Engineer: A glutamate on one of the target's helices sits among exposed hydrophobic side chains, an interesting spot for a nanobody. The target is a DUF465 domain-containing protein from Acidobacteriota.

Target sequence: MPESANGPDSGFRPLDKHAMDMSTADPVRDELLRTSQQFRDLVNQHAEHEKRLSELQHLSFPSDEEQNEETVLKRQKLAIKDEIYAMMHHAQAGH

Starting nanobody: QVQLVESGGGLVRTGGSLRLSCAASGSGSGIFQAKWYRQAPGLQREWIATIFSLGGTAYASSVEGRFTGSRENEETVYLYLNNLEPEDTAVYYCEVLLRYSADYYWGQGTQVTVSS

Predicted starting complex, target first:
Amino acid sequence: MPESANGPDSGFRPLDKHAMDMSTADPVRDELLRTSQQFRDLVNQHAEHEKRLSELQHLSFPSDEEQNEETVLKRQKLAIKDEIYAMMHHAQAGH
Amino acid sequence: QVQLVESGGGLVRTGGSLRLSCAASGSGSGIFQAKWYRQAPGLQREWIATIFSLGGTAYASSVEGRFTGSRENEETVYLYLNNLEPEDTAVYYCEVLLRYSADYYWGQGTQVTVSS
């Protein structure tokens, strides 16, 4: 079924994807890192996915299993990023 | 060989409630993320809810406060539809990203009809 749904990565509508840089200092991100174990878990999962993806992307002749793993991790990384941004957006809307 | 099955649709009066279910079958796979969409006759498919990997949720403004997504277990998510209105009449679909699959999976849809 093609993705006729709009939004980043087919249906979640977070902030503009260019507005949320994972490496940029952000007071909301810093507060969530201090106060939310769930947020820390997501940030750690994202970093673990990036590390494994870097390893896979440096392979000269990846196996079928390695190519599949790369695709799975890319999709999961996007989903984790969307979850992180949703938490940050919700925290921004609060006082 | 993985199948998604939506269920729980039906005919309900305005103000009524339904619980939709989206279940992955075919073994060995957990749901990493699920999204709910709906499509009314003659309209484009509309995203309505996301159930994230660690249990967070996000909703379209048209349903926020009335619909609640939740995860039952690794293979099943729900969408609770409360305070239904005739405008909610549509076929409801789930799209699933499984934990160990590179593909997105879609169900066949479940019809919700809200009568006045």

Numbering is sequential along each chain. How do they meet?

Analyst: Every structure and binding effect here is a computed prediction, not a measurement. That glutamate is the target's Glu83, which hydrogen-bonds to the binder's CDR2 at Ser53 and Leu54. CDR1 lies against the target's Gln76, Ala79 and Ile80, while CDR3 reaches its Thr71, Arg75 and Gln76. Each variant is built on and compared with the template, the best design so far.

Engineer: Do Lys35 to His, Leu97 to Asp and Arg99 to Leu damage the interface?

Analyst: Yes, binding likely suffers badly, and no reliable pose emerges. In CDR3, Leu97 rests against the target's Arg75, and the backbone of Arg99 bonds to its Gln76. Lys35, in CDR1, has no steady contact. Aspartate might pair with arginine, but it gives up a nonpolar surface.

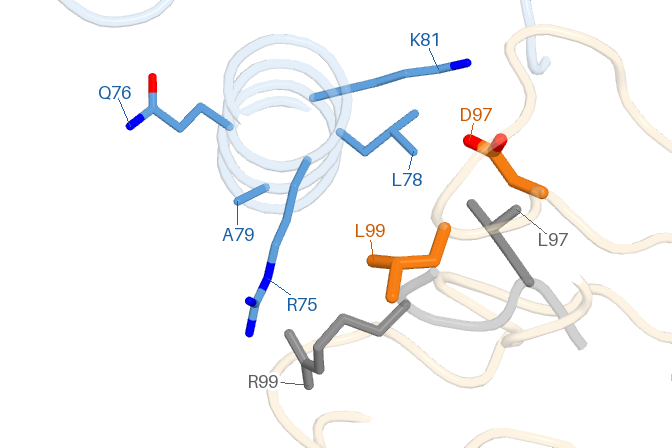
Leu97 to Asp and Arg99 to Leu near the target's Arg75 and Gln76, with old side chains gray, new ones orange and target residues blue. In every panel, a dashed line is a polar contact in that particular model; some don't hold up in repeat predictions, and the text doesn't count them.

Engineer: Suppose Leu54 to Asp, Arg99 to Tyr and Ser101 to Thr were present. Would this be a poorer binder?

Analyst: Yes, a much poorer one, by prediction, with no dependable placement. Leu54 touches the target's Gln38 and Leu42, and its backbone bonds to Glu83, so aspartate there may bring like charges together. The two CDR3 changes, near the target's Gln76 and Val72, could also contribute.

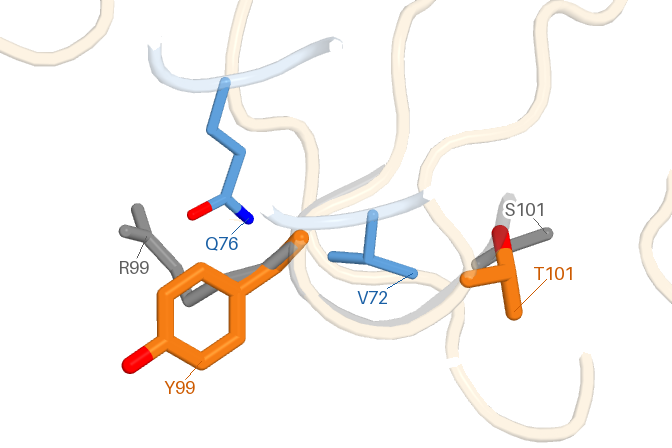
Arg99 to Tyr and Ser101 to Thr, overlaid on the template's pose by the target's Val72 and Gln76.

Engineer: Would ordering Phe52 to Ala, Leu97 to Phe and Tyr104 to Lys give me a better binder?

Analyst: No, expect a far worse one, whose docking is uncertain. Phe52 in CDR2 covers the target's Asp82, Glu83 and Ala86, which alanine could hardly do. Leu97 and Tyr104 in CDR3 both lean on the target's Arg75, where lysine might be repelled.

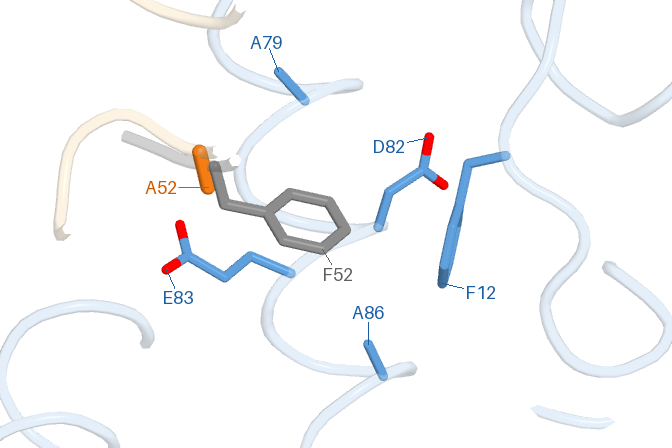
Phe52 to Ala, overlaid on the template's pose by the target's Asp82, Glu83 and Ala86.

Engineer: Is the variant with Gln33 to Ile, Gly55 to Asp, Gly56 to Phe and Ala58 to Arg predicted to be the better binder?

Analyst: Yes, predicted far better, and it becomes the template. In CDR2, the two glycines only grazed the target and Ala58 had no steady contact. Now Asp55 makes a backbone hydrogen bond with the target's Gln38, Phe56 covers its Gln38, Leu42 and Met87, and Arg58 forms a salt bridge with its Glu83. In CDR1, Ile33 meets Glu83, whereas glutamine met Ala79.

The pose shifts too. The binder's Lys35 gains a second salt bridge to Glu83, Thr50 settles against that residue, and Phe52 moves to the target's Leu42, Gln45 and Ile80. Covering hydrophobic surface while pairing the glutamate plausibly explains the gain, though no single change can claim it.

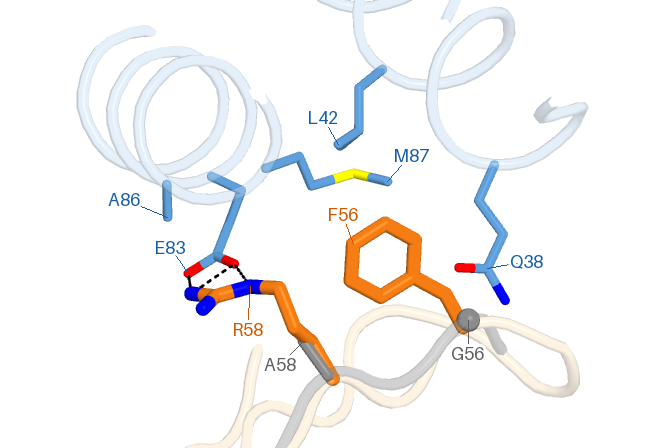
Gly56 to Phe and Ala58 to Arg by the target's Leu42, Glu83 and Met87, with the old binder overlaid on the new pose.

Engineer: Is binding preserved with Phe32 to Tyr, Phe52 to Pro and Arg99 to Lys?

Analyst: No, predicted binding drops sharply, and the pose is unresolved. Phe32 in CDR1 lies against the target's Gln76 and Ile80, where an added hydroxyl may fit poorly. Proline could distort CDR2 beside the target's Leu42. Lysine keeps the charge at 99, and its own effect can't be separated.

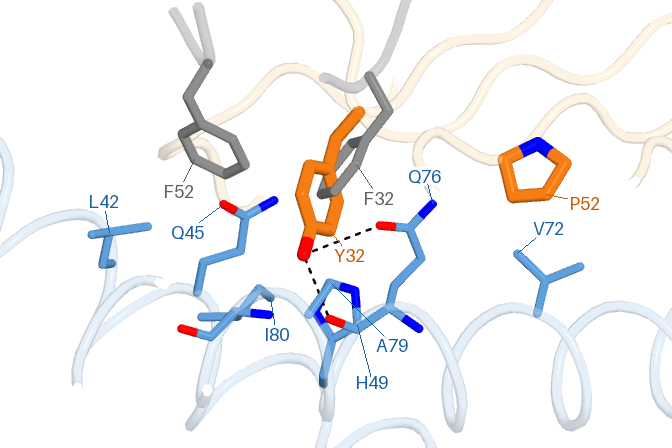
Phe32 to Tyr and Phe52 to Pro near the target's Leu42, Gln76 and Ile80.

Engineer: Do Phe32 to Asn, Ile33 to Leu, Phe56 to Leu and Arg99 to Ile give better affinity than the template has?

Analyst: No, much poorer predicted affinity, without a credible complex. Both rings go, one from the target's Ile80 and one from its Leu42 and Met87, probably leaving less hydrophobic surface covered. The side chains next to its Glu83 and Gln76 also change shape.

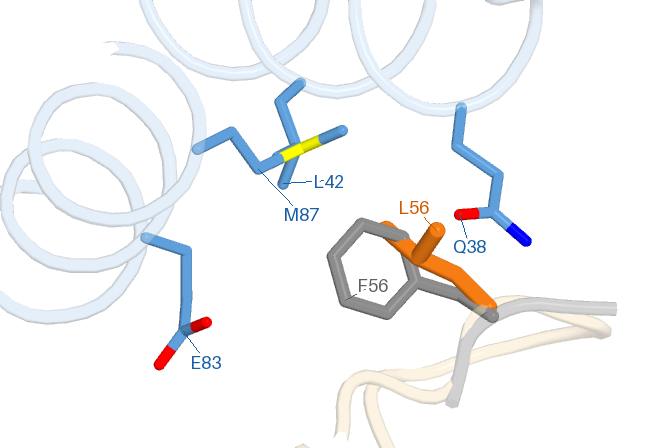
Phe56 to Leu, overlaid on the template's pose by the target's Leu42 and Met87.

Engineer: Would Phe32 to Leu, Asp55 to Thr, Arg58 to Lys and Ala102 to Gln harm the interface?

Analyst: Yes, likely severely, and the binder finds no clear position. Lysine keeps the charge facing the target's Glu83 but lacks arginine's forked hydrogen-bonding tip. Glutamine might crowd CDR3, where Ala102 touches the target's Thr71 and bonds through its backbone to Arg75. The contacts of Phe32 and Asp55 are also at stake.

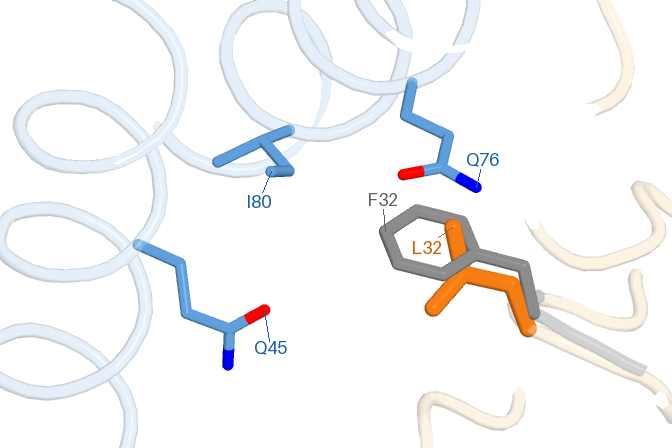
Phe32 to Leu, overlaid on the template's pose by the target's Gln76 and Ile80.

Engineer: Suppose we had Asp55 to Asn, Ser101 to Pro and Tyr104 to His. Would it bind less well?

Analyst: Yes, far less well in the prediction, which settles on no pose. Asparagine could in principle keep the backbone bond to the target's Gln38. Ser101 only skims its Val72, but proline may bend CDR3, and histidine offers its Arg75 a smaller ring.

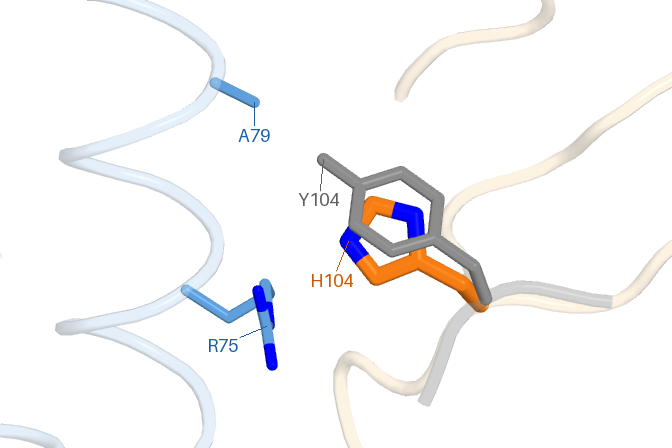
Tyr104 to His, overlaid on the template's pose by the target's Arg75 and Ala79.

Engineer: Would I get a better binder by ordering Phe32 to Val, Leu98 to Phe, Ser101 to Asp and Tyr104 to Ile?

Analyst: No, a far worse one is expected, with no trustworthy geometry. Leu98 and Ser101 in CDR3 make only glancing contact. The other changes swap rings for branched side chains, which may cover the target's Ile80 and Arg75 less well.

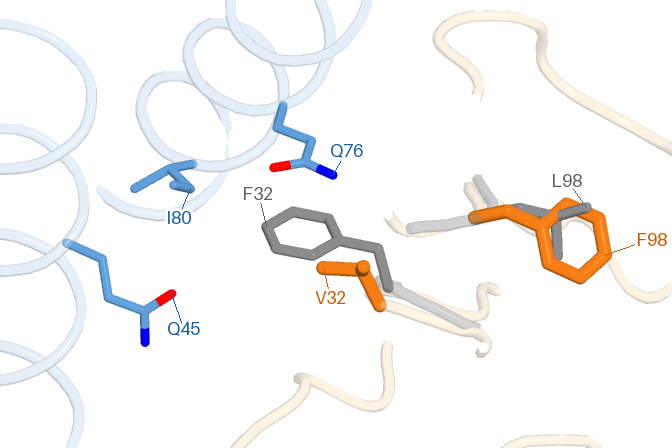
Phe32 to Val and Leu98 to Phe, overlaid on the template's pose by the target's Gln76 and Ile80.

Engineer: Is a variant with Phe52 to Ile, Leu97 to Phe, Leu98 to Glu and Ser101 to Gly predicted to be better?

Analyst: No, predicted much worse, and its placement is doubtful. Leu97 fits against the target's Arg75 and Gln76, where a ring may be too bulky, and glycine could loosen the loop. Position 52 is also reshaped beside the target's Leu42, and 98 gains a charge near its Gln76.

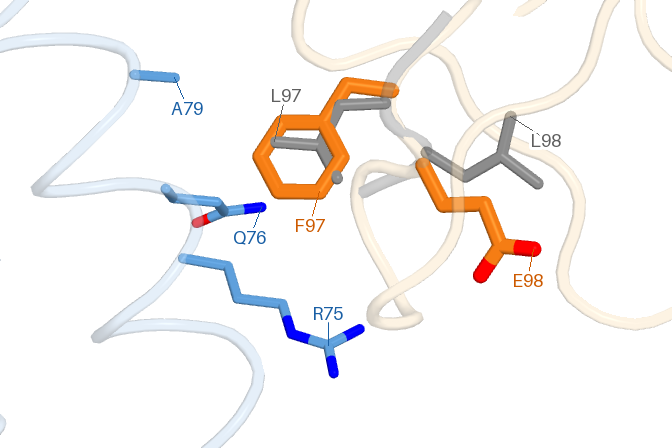
Leu97 to Phe and Leu98 to Glu near the target's Arg75 and Gln76.

Engineer: Does binding survive Phe56 to Tyr, Thr57 to Leu, Arg58 to Pro and Ser101 to Phe?

Analyst: No, modelled binding falls steeply, leaving no convincing pose. Proline cannot make the salt bridge to the target's Glu83, and tyrosine brings a hydroxyl toward its Leu42 and Met87. Either could hurt, as could added bulk at 57 and 101, which hardly reach the target in the template.

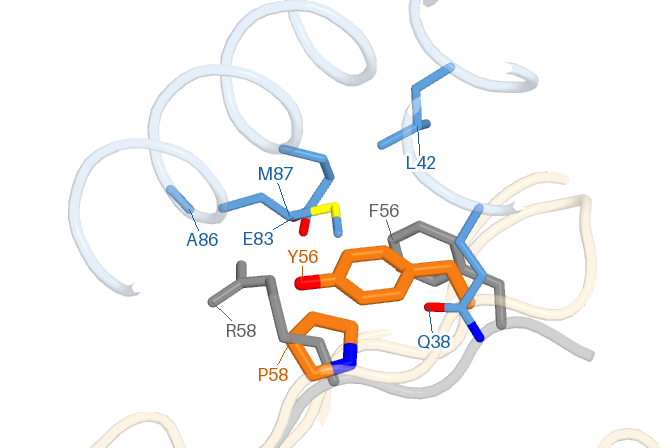
Phe56 to Tyr and Arg58 to Pro, overlaid on the template's pose by the target's Leu42, Glu83 and Met87.

Engineer: Do Thr50 to Ile, Phe52 to Tyr and Tyr100 to Phe improve affinity over the template?

Analyst: No, predicted affinity is poorer, and the pose shifts. Ile50 meets the target's Phe12 instead of Glu83. Tyr52 leaves its Leu42, Gln45 and Ile80 for Asp82, Glu83 and Ala86, hydrogen-bonding to Asp82, while Phe100 in CDR3 remains peripheral. The binder's Lys35 loses its salt bridge, Ile33 leaves Glu83, and Phe56 leaves Gln38. The new contacts apparently don't repay those losses.

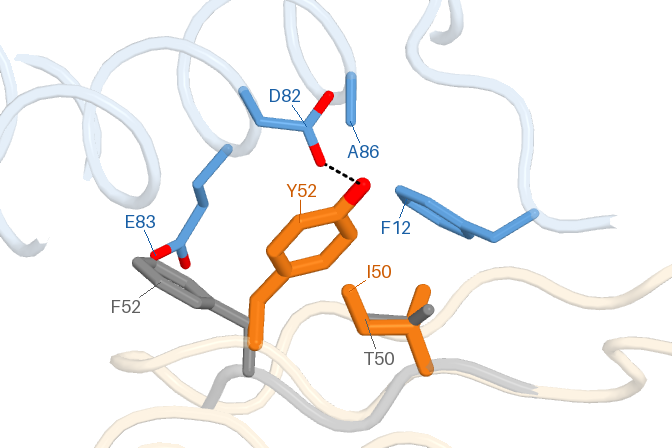
Phe52 to Tyr and Thr50 to Ile by the target's Phe12, Asp82 and Glu83, with the old binder overlaid on the new pose.

Engineer: Do Phe32 to Trp, Phe52 to Met, Phe56 to Arg and Ser101 to Thr weaken the interface?

Analyst: Yes, likely by a lot, and no firm pose results. Arginine puts a charge where Phe56 covers the target's Leu42 and Met87, and tryptophan may be too large against its Gln76 and Ile80. The milder changes at 52 and 101 can't be judged separately.

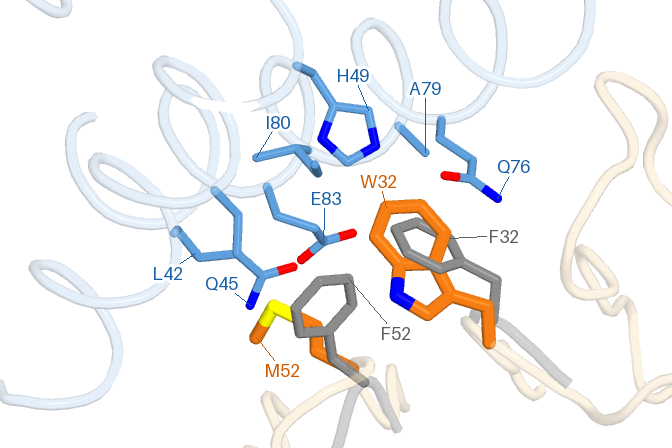
Phe32 to Trp and Phe52 to Met, overlaid on the template's pose by the target's Leu42, Gln76 and Ile80.

Engineer: Imagine Ile33 to Val, Lys35 to Asn and Phe56 to Ser. Is that a poorer binder?

Analyst: Yes, a much poorer one is predicted, in a shifted pose. Val33 leaves the target's Glu83 and just brushes Ala79, Asn35 loses the salt bridge, and Ser56 keeps Gln38 but not Leu42 or Met87. The binder's Thr50 also leaves Glu83. A new hydrogen bond from its Ser53 to the target's Gln45 seems too little compensation.

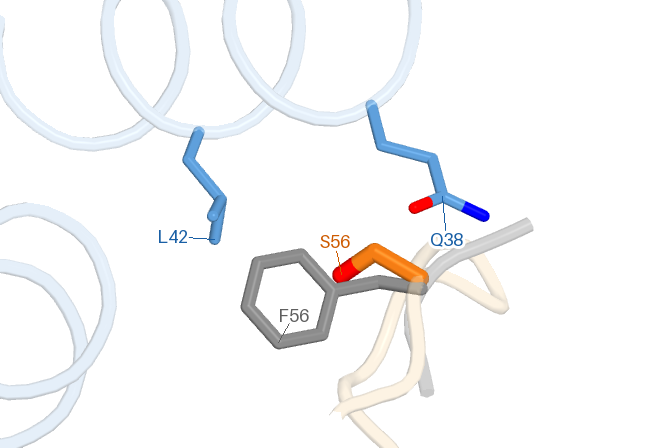
Phe56 to Ser by the target's Gln38 and Leu42, with the old binder overlaid on the new pose.

Engineer: Would ordering Ile33 to Met, Ala102 to Trp and Tyr104 to Trp get me a better binder?

Analyst: No, the prediction is far worse, with no reliable docking. Ala102 sits close against the target's Thr71 and Arg75, with Tyr104 alongside, so two tryptophans may not fit. Methionine also puts a more flexible chain against the target's Glu83.

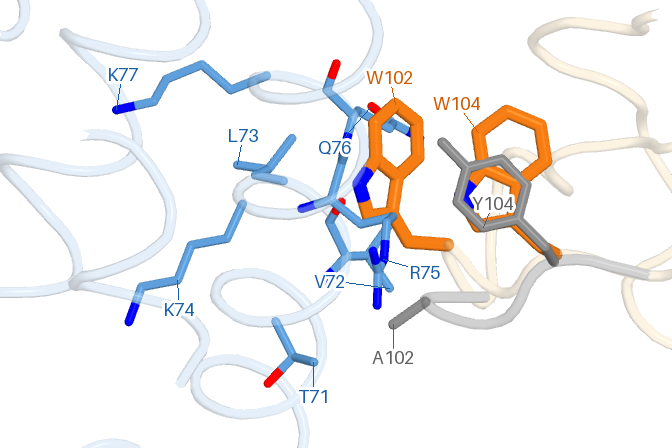
Ala102 to Trp and Tyr104 to Trp, overlaid on the template's pose by the target's Thr71 and Arg75.

Engineer: Is the variant with Phe32 to Trp, Ser101 to Arg and Tyr104 to His the better predicted binder?

Analyst: No, predicted far worse, and the complex is poorly defined. The rings facing the target's Ile80 and Arg75 both change size, and Arg101 adds positive charge to the loop beside Arg75. Any of these could be responsible.

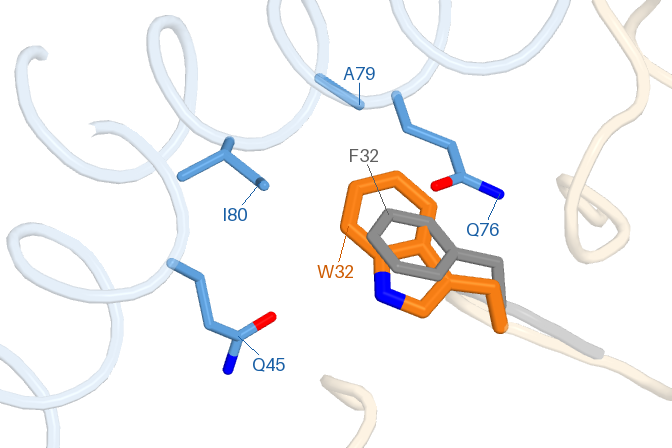
Phe32 to Trp, overlaid on the template's pose by the target's Gln76 and Ile80.

Engineer: Is binding retained with Phe52 to Leu, Arg99 to Lys and Tyr100 to His?

Analyst: Retained and improved, according to the prediction, so this becomes the template. Leu52 touches the target's Leu42 and Gln45 only lightly, and no longer Ile80. Lys99 keeps the backbone bond to its Gln76, His100 grazes its Asn68 as well as Val72, and the binder's Phe56 gains contact with Glu83. A smaller residue at 52 may let CDR2 settle, but the contacts don't clearly explain the gain. Evidently that ring is dispensable, and Lys99 can be accommodated.

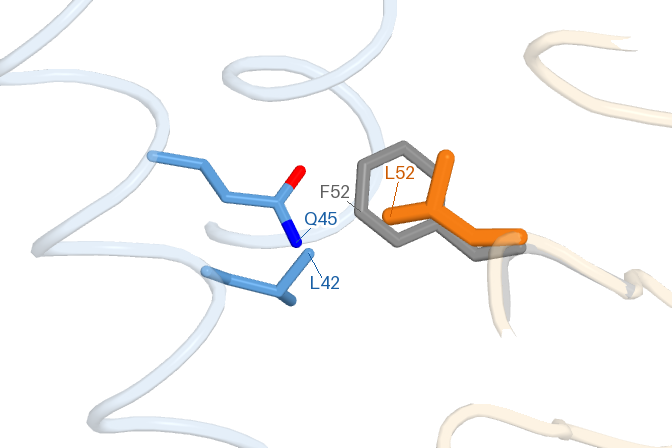
Phe52 to Leu by the target's Leu42 and Gln45, with the old binder overlaid on the new pose.

Engineer: Do Phe32 to Leu, Lys35 to Arg, Lys99 to Glu and His100 to Asn give better affinity than this template?

Analyst: No, computed affinity is far poorer, and the pose is uncertain. Leucine may cover the target's Ile80 less fully, and arginine may not fit where Lys35 pairs with its Glu83. Glutamate reverses the charge beside its Gln76, while position 100 has little contact to lose.

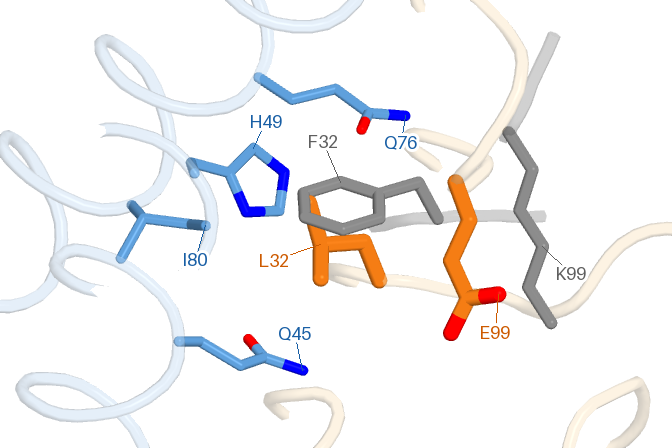
Phe32 to Leu and Lys99 to Glu near the target's Gln76 and Ile80.

Engineer: Which design comes out best overall?

Analyst: The one carrying Gln33 to Ile, Phe52 to Leu, Gly55 to Asp, Gly56 to Phe, Ala58 to Arg, Arg99 to Lys and Tyr100 to His. It is predicted to bind far better than the start, with a confidently modelled interface.

Final sequence: QVQLVESGGGLVRTGGSLRLSCAASGSGSGIFIAKWYRQAPGLQREWIATILSLDFTRYASSVEGRFTGSRENEETVYLYLNNLEPEDTAVYYCEVLLKHSADYYWGQGTQVTVSS

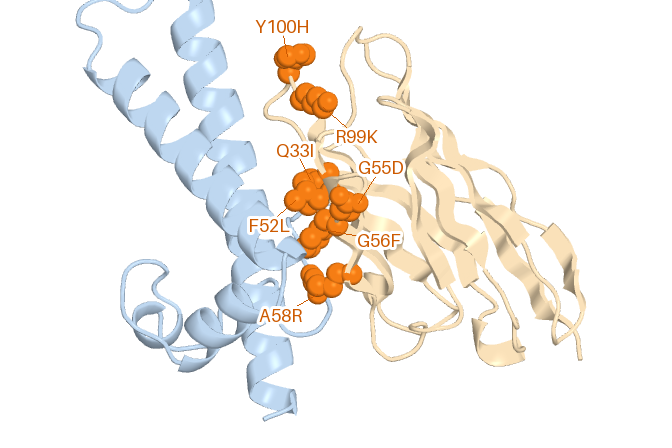
The whole final complex, with the target pale blue, the binder pale orange and side chains that differ from the start as orange spheres.

Engineer: So what does this target want from a binder?

Analyst: The predictions favor enclosing the target's Glu83, with salt bridges from the binder's Lys35 and Arg58 and close packing from Ile33 and Thr50. They favor phenylalanine at 56, over the target's Leu42 and Met87, and at 32, against its Gln76 and Ile80. Position 52 can be a modest hydrophobic residue such as leucine.

In CDR3, they favor Leu97 and aromatic Tyr104 against the target's Arg75, a small residue at 102 and a positive one at 99. Backbone hydrogen bonds tie binder positions 57, 99 and 102 to the target's Gln38, Gln76 and Arg75, respectively.

They disfavor removing the partners of Glu83, replacing the rings at 32, 56 or 104, crowding 102 and putting proline in these loops. Because the changes always come in groups, each preference is an inference.